# Fitting a nanobody around a proline on a TfoX domain

A proline is the landmark of this site. It sits at the start of a helix, near the N terminus of a bacterial TfoX N-terminal domain-containing protein, and offers a binder a rigid, nonpolar ring. Here a nanobody is edited against that surface, each design being compared with the best so far, which we call the working design. Every structure and outcome comes from computer predictions judged at the interface, and none is measured.

The target sequence: MRPEVVAFLCSLPEVYVRRMFGADCFLVGGRMFAFAYGGYLVLRLPGREYGEALALPGARPFYLRPGVPFGRWVEVPEDMAAADPAFPLARAAYEAVLAEGPQRERRGVRRRRHHPSRI

The starting nanobody, numbered sequentially along its chain: QVQLVESGGGLVQAGGSLRLSCAVSGRTLGNYFIGWFRQAPGKEREFVAGIHWPSGLAYVADSAKGRFTISRDNAKNSVYLQMDSLKPEDTALYYCAAKSLSGYYRVTTTEGYDYWGQGTQVTVSS

Predicted structure:
Amino acid sequence: MRPEVVAFLCSLPEVYVRRMFGADCFLVGGRMFAFAYGGYLVLRLPGREYGEALALPGARPFYLRPGVPFGRWVEVPEDMAAADPAFPLARAAYEAVLAEGPQRERRGVRRRRHHPSRI
Amino acid sequence: QVQLVESGGGLVQAGGSLRLSCAVSGRTLGNYFIGWFRQAPGKEREFVAGIHWPSGLAYVADSAKGRFTISRDNAKNSVYLQMDSLKPEDTALYYCAAKSLSGYYRVTTTEGYDYWGQGTQVTVSS
């Protein structure tokens, strides 16, 4: 676990951390753009940066389950993530998620019965 | 204005334990990283451990990994360095320091730390 990697991610505007799925996850606007686990930094990257990240030694696509990629997520080894290339890619992941805007329900109103339990 | 006050230093035999405290006052910390540094005579200050205040994510330098633990207590506005299995080479003046992470992320060097305590002496005898 590299303190500069985590400090960099937490230096980005409005980033917050949530413990999810046994991992420390980094979010902005309700969207996860990075998480750390098992000696890896995992980044959600747009197409160009996704391809660039996969070219790094030890990088590989993140799979939600065997044979099924979890969108455009790339595992980067922690040693490589502490190197200079990982900081530009981590910023790219943040910027791409930020550009998508806040995560809100697109339909607006949740579906409810006539007498749903009110909260 | 942030003020940092270290306590808990002292003399201890090798293999012993100490707990250092860093009390934070003046205002509520925002997006800060709190670091422990130490300086032995004739050496530069070196990073020992740190914690990202808002998230509680903690880090320990390789020289102290497995022996030292850093934690925070939000209610007491404090950071703690638990030092176990102390060795004579841990003898140093220990400093607590705070760095704002707004646009700056290098945390294992002294650069950019805005606030420093006066230090607490740790002496480990053979």

In the starting model, the binder's CDR3 lies along the target helix that carries P3, A7, C10 and S11. CDR2 reaches from that helix to the strand residues V17, D24 and F26, while N31 in CDR1 hydrogen bonds to the backbone of target C10.

## The helix and its neighboring strands

What does V to I at position 107 do? The modelled interaction gets much weaker. In CDR3, V107 rests against target P3 and A7, but with isoleucine the nanobody can no longer be placed reliably. The edit adds only one carbon, which may mean that this particular arrangement has little room to spare.

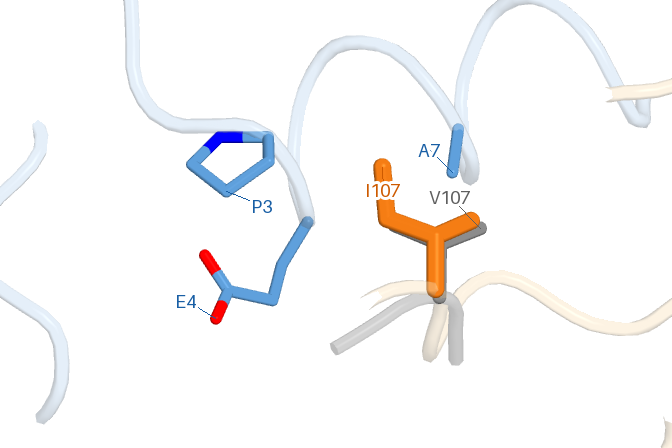
V to I at position 107 beside target P3, E4 and A7, with the old side chain in gray, the new one in orange and target residues in blue. Throughout, dashed lines are the polar contacts of just the one model drawn; the discussion ignores those that don't recur across predictions.

How about L to I at position 57? Predicted binding stays about level, and leucine remains. This CDR2 residue covers target V6, V17, D24 and F26, a mostly nonpolar patch between helix and strands. Isoleucine misses F26 but keeps the rest, so a differently branched side chain of the same size seems to do much the same job.

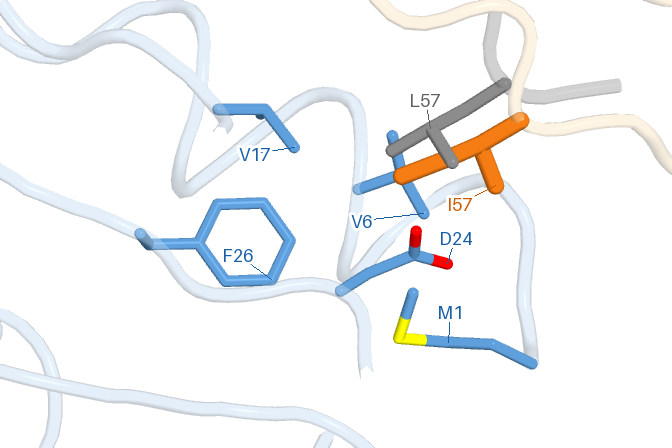
L to I at position 57, with target V6, V17, D24 and F26.

What comes of T to Y at position 108? The design is predicted to bind worse. T108 in CDR3 touches target P3, and the tyrosine version has no dependable pose. A large aromatic ring may be hard to accommodate where a compact threonine meets the end of the helix.

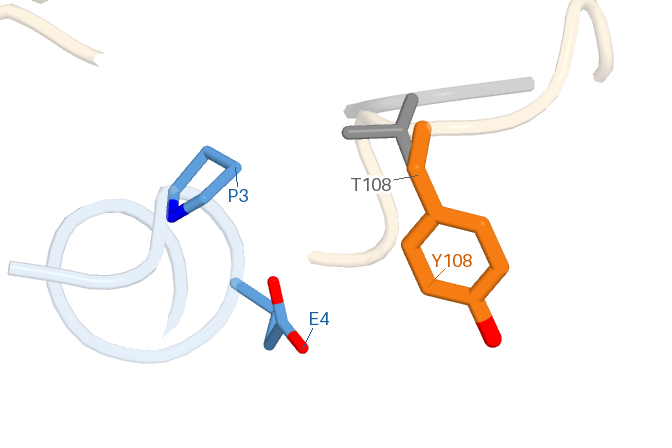
T to Y at position 108, near target P3 and E4.

## The flanks of CDR3 and CDR2

Does K to A at position 99 matter? It brings a predicted gain, and A99 enters the working design. Neither lysine nor alanine makes lasting contact with the target from this spot at the base of CDR3, though elsewhere binder Y59 picks up target R2. Removing a long, charged side chain might let the loop settle differently, but the contacts do not establish the cause.

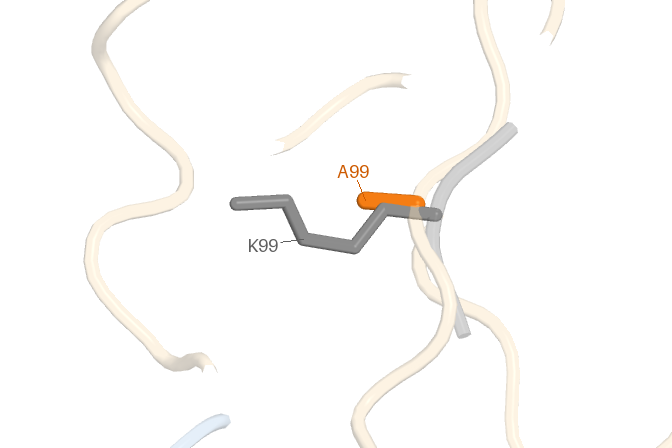
K to A at position 99, with no target residue close enough to be drawn.

What follows from H to L at position 52? The predicted loss is large. In the working design, this CDR2 histidine lies against target V6 and C10, whereas leucine holds only C10. Binder N31 gains contact with C10 and a hydrogen bond to the backbone of V15, and Y59 gains V6. However, Y59 loses R2 and T108 loses P3.

The changes spread across all three loops, suggesting that histidine's flat, polar ring helps set how the nanobody sits. A greasier side chain is no automatic improvement, even beside nonpolar residues.

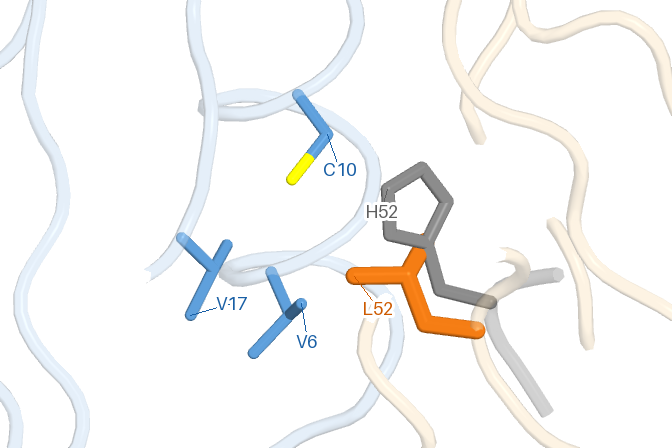
H to L at position 52, with target V6, C10 and V17.

What happens when Y to V at position 59 is paired with Y to R at position 105? The modelled interaction gets stronger, and both edits are carried forward. At the end of CDR2, V59 touches target M1 and P3, where tyrosine touched R2 and P3. In CDR3, Y105 lay against A7, F8 and F87, while R105 only grazes E4 and A7.

Neighbors fill in: binder Y104 now meets A7 and F8, and framework residue F47 reaches P3. The interface appears to rearrange, with another tyrosine taking over the aromatic patch. Since the edits arrive together, neither can claim the gain alone.

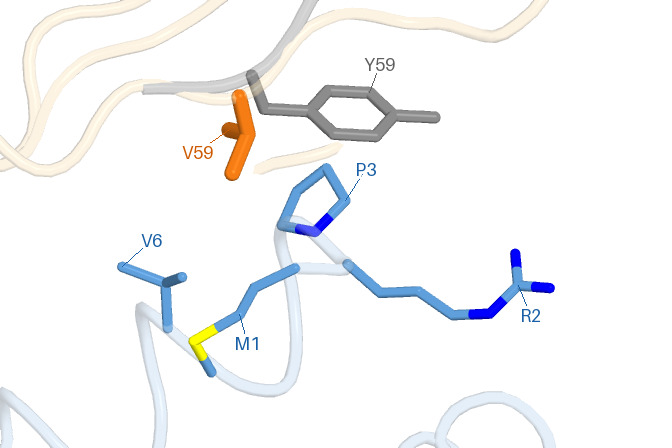
Y to V at position 59, with target M1, R2, P3 and V6.

## The nonpolar surface from the strands to the N terminus

How does L to I at position 57 fare in this new setting? Again the prediction hardly moves, and the working design keeps leucine. This time isoleucine reaches all of target V6, V17, D24 and F26. With or without the F26 contact, the two side chains look interchangeable.

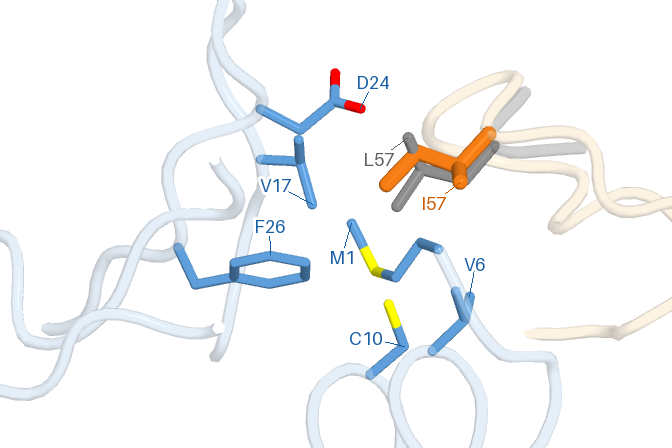
L to I at position 57, shown with target V6, C10, V17, D24 and F26.

And L to F at position 101 together with T to L at position 108? This design is predicted to bind far worse. L101 in CDR3 sits over target A7 and S11. In the working design, T108 touches P3 and E4 and hydrogen bonds to E4 through both backbone and side chain.

The edited nanobody finds no convincing position. Phenylalanine may crowd the helix, and leucine lacks threonine's hydroxyl, but the two effects cannot be separated.

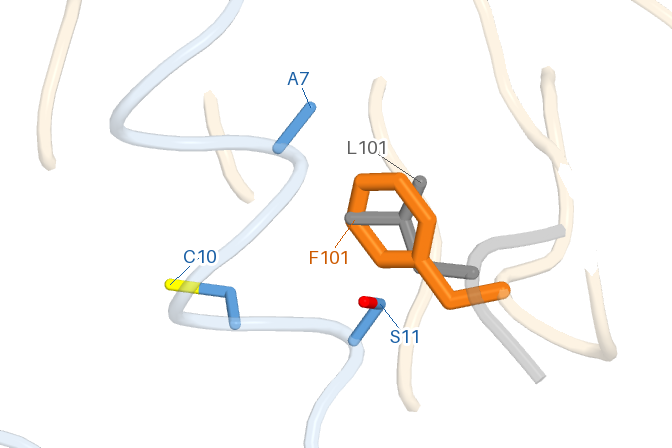
L to F at position 101, laid onto the earlier design's pose, with target A7, C10 and S11.

What is the effect of V to K at position 59? The modelled interaction weakens sharply. V59 nestles against target M1 and P3, and with lysine the pose becomes uncertain. Both tyrosine and valine offer an uncharged surface to the proline. Lysine would bring a positive charge near these nonpolar groups and target R2, a plausible mismatch.

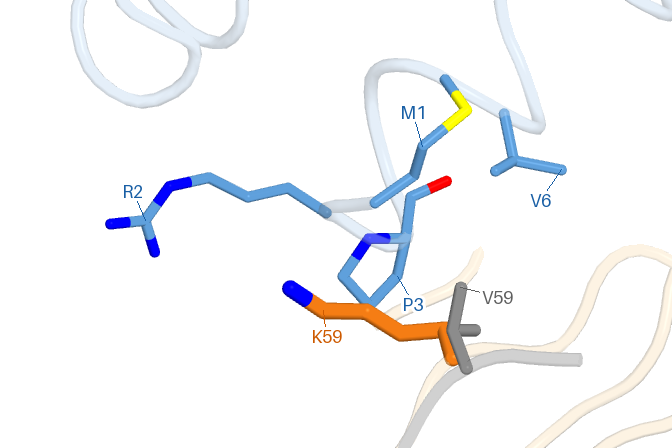
V to K at position 59, laid onto the earlier design's pose, with target M1, R2, P3 and V6.

Does V to I at position 107 behave the same way on the current working design? This time predicted binding is essentially unchanged, and valine stays. Isoleucine keeps target P3 and A7, although the backbone hydrogen bond from position 107 to E4 disappears, as does the contact between binder L101 and A7. Tolerance for the extra carbon seems to depend on the surrounding residues, so a result from one background need not carry to another.

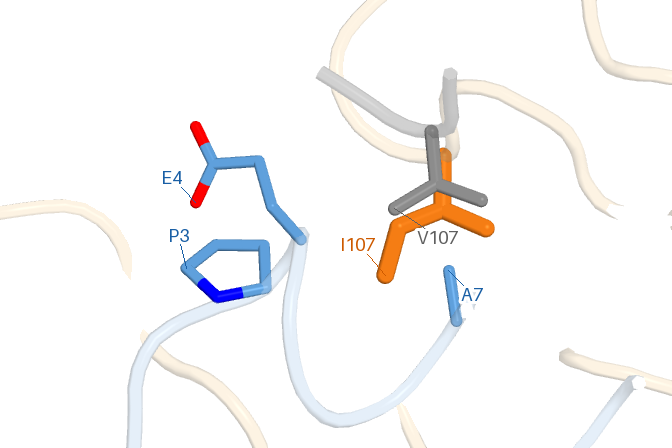
V to I at position 107, next to target P3, E4 and A7.

## Polar and aromatic contacts across the three loops

Where do N to D at position 31 and L to E at position 57 lead? Together they give a large predicted loss. N31 hydrogen bonds to the backbone of target C10, and L57 covers the patch around V17 and F26, but the edited design has no trustworthy pose. Aspartate cannot donate a hydrogen bond as asparagine does, and glutamate would put a negative charge on a largely nonpolar surface beside target D24. Either or both could be responsible.

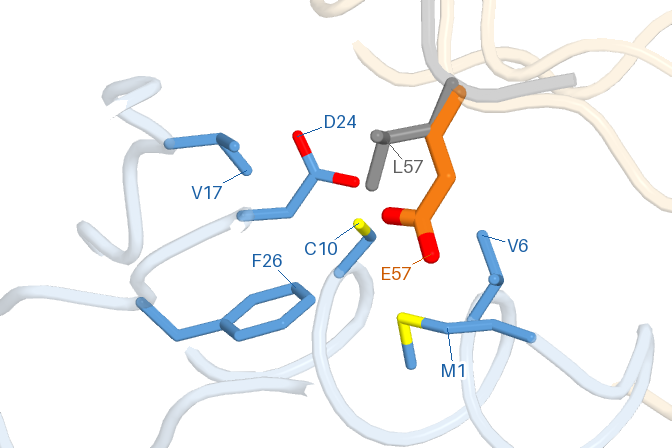
L to E at position 57, laid onto the earlier design's pose, with target V6, V17, D24 and F26.

What about Y to D at position 104 with V to Y at position 107? Binding is predicted to be much worse. Y104 lies against target A7, F8 and F87 and hydrogen bonds to E4, while V107 contacts P3 and A7 and bonds to E4 through its backbone. After the edits, the model cannot settle on a placement. Aspartate swaps an aromatic ring for a charge that may repel E4, and tyrosine may overfill valine's space, though neither is tested alone.

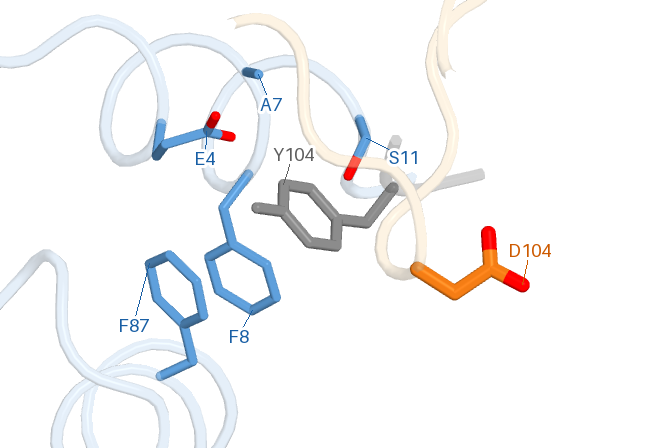
Y to D at position 104, laid onto the earlier design's pose, with target E4, A7, F8 and F87.

How does the model respond to S to G at position 55 plus R to Y at position 106? The modelled interaction becomes far weaker. S55 in CDR2 touches target V17, and R106 in CDR3 lies against E4. No reliable pose emerges for the variant. Glycine could loosen CDR2, and tyrosine removes a positive charge next to an acidic residue, but the blame cannot be divided.

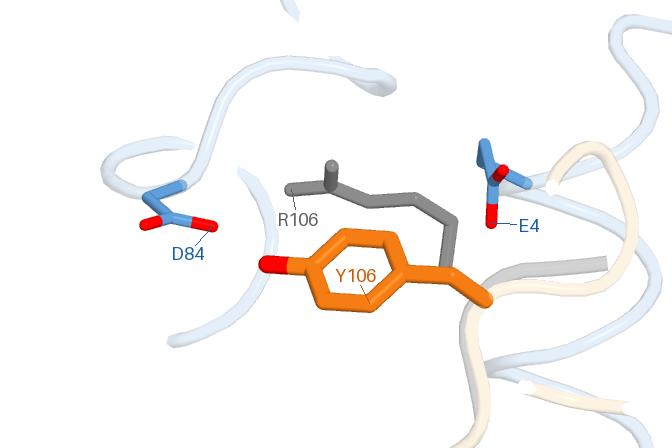
R to Y at position 106, laid onto the earlier design's pose, with target E4 and D84.

What does S to D at position 55 change? Very little in predicted binding, so serine is retained. Aspartate touches target V17 just as serine does. The position may be exposed enough for the charge to stay in water.

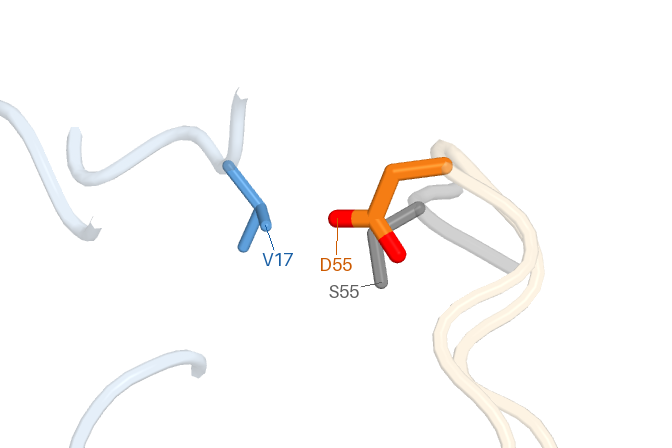
S to D at position 55, beside target V17.

And Y to F at position 104? The predicted result is about even, and tyrosine stays. Phenylalanine keeps target A7 and F8 while giving up F87 and the hydrogen bond to E4. That suggests the hydroxyl adds little as long as a ring covers the helix.

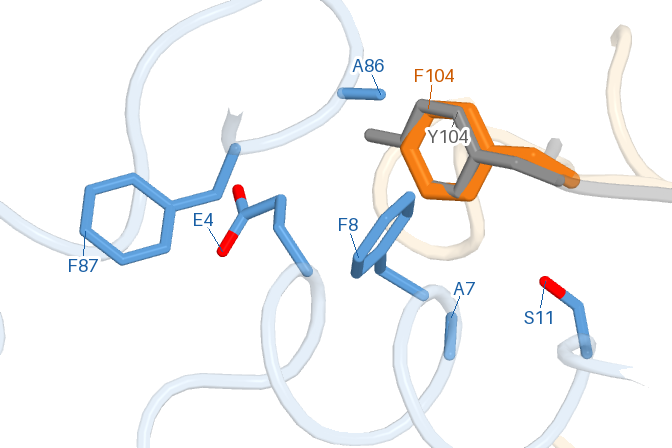
Y to F at position 104, with target E4, A7, F8 and F87.

## The whole interface

The best design carries three edits: K to A at position 99, Y to V at position 59 and Y to R at position 105. It is predicted to bind far better than the starting nanobody, with moderate confidence in the modelled interface.

Its sequence: QVQLVESGGGLVQAGGSLRLSCAVSGRTLGNYFIGWFRQAPGKEREFVAGIHWPSGLAVVADSAKGRFTISRDNAKNSVYLQMDSLKPEDTALYYCAAASLSGYRRVTTTEGYDYWGQGTQVTVSS

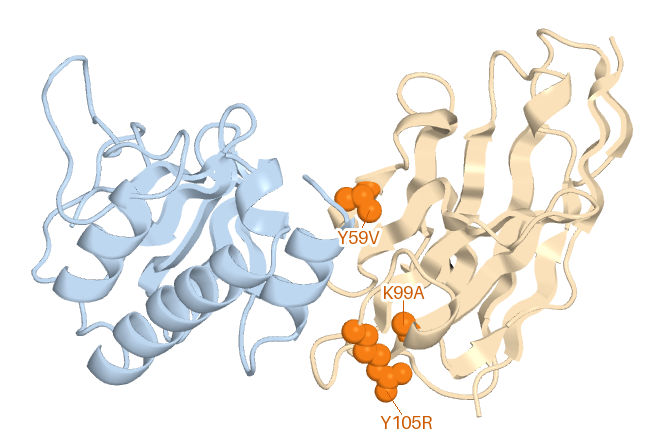
The final complex, with the target in pale blue, the binder in pale orange and side chains that differ from the start as orange spheres.

The predictions favor a close, uncharged fit around target P3, supplied by binder F47, V59, V107 and T108. They favor valine at 107, where isoleucine is tolerated in only one background, and compact threonine at 108, which joins V107's backbone in hydrogen bonding to target E4. Further along, they favor histidine at 52 against C10, tyrosine or phenylalanine at 104 over A7 and F8, and leucine or isoleucine at 57 on the strand patch. Position 55 accepts serine or aspartate, and away from the target, alanine is preferred to lysine at 99.

The clearest edits to avoid are lysine at 59, leucine at 52 and tyrosine at 108. Paired edits also argue, less directly, for keeping N31, L101 and R106, and against acidic side chains at 57 and 104, where the modelled binder covers the target's nonpolar patches.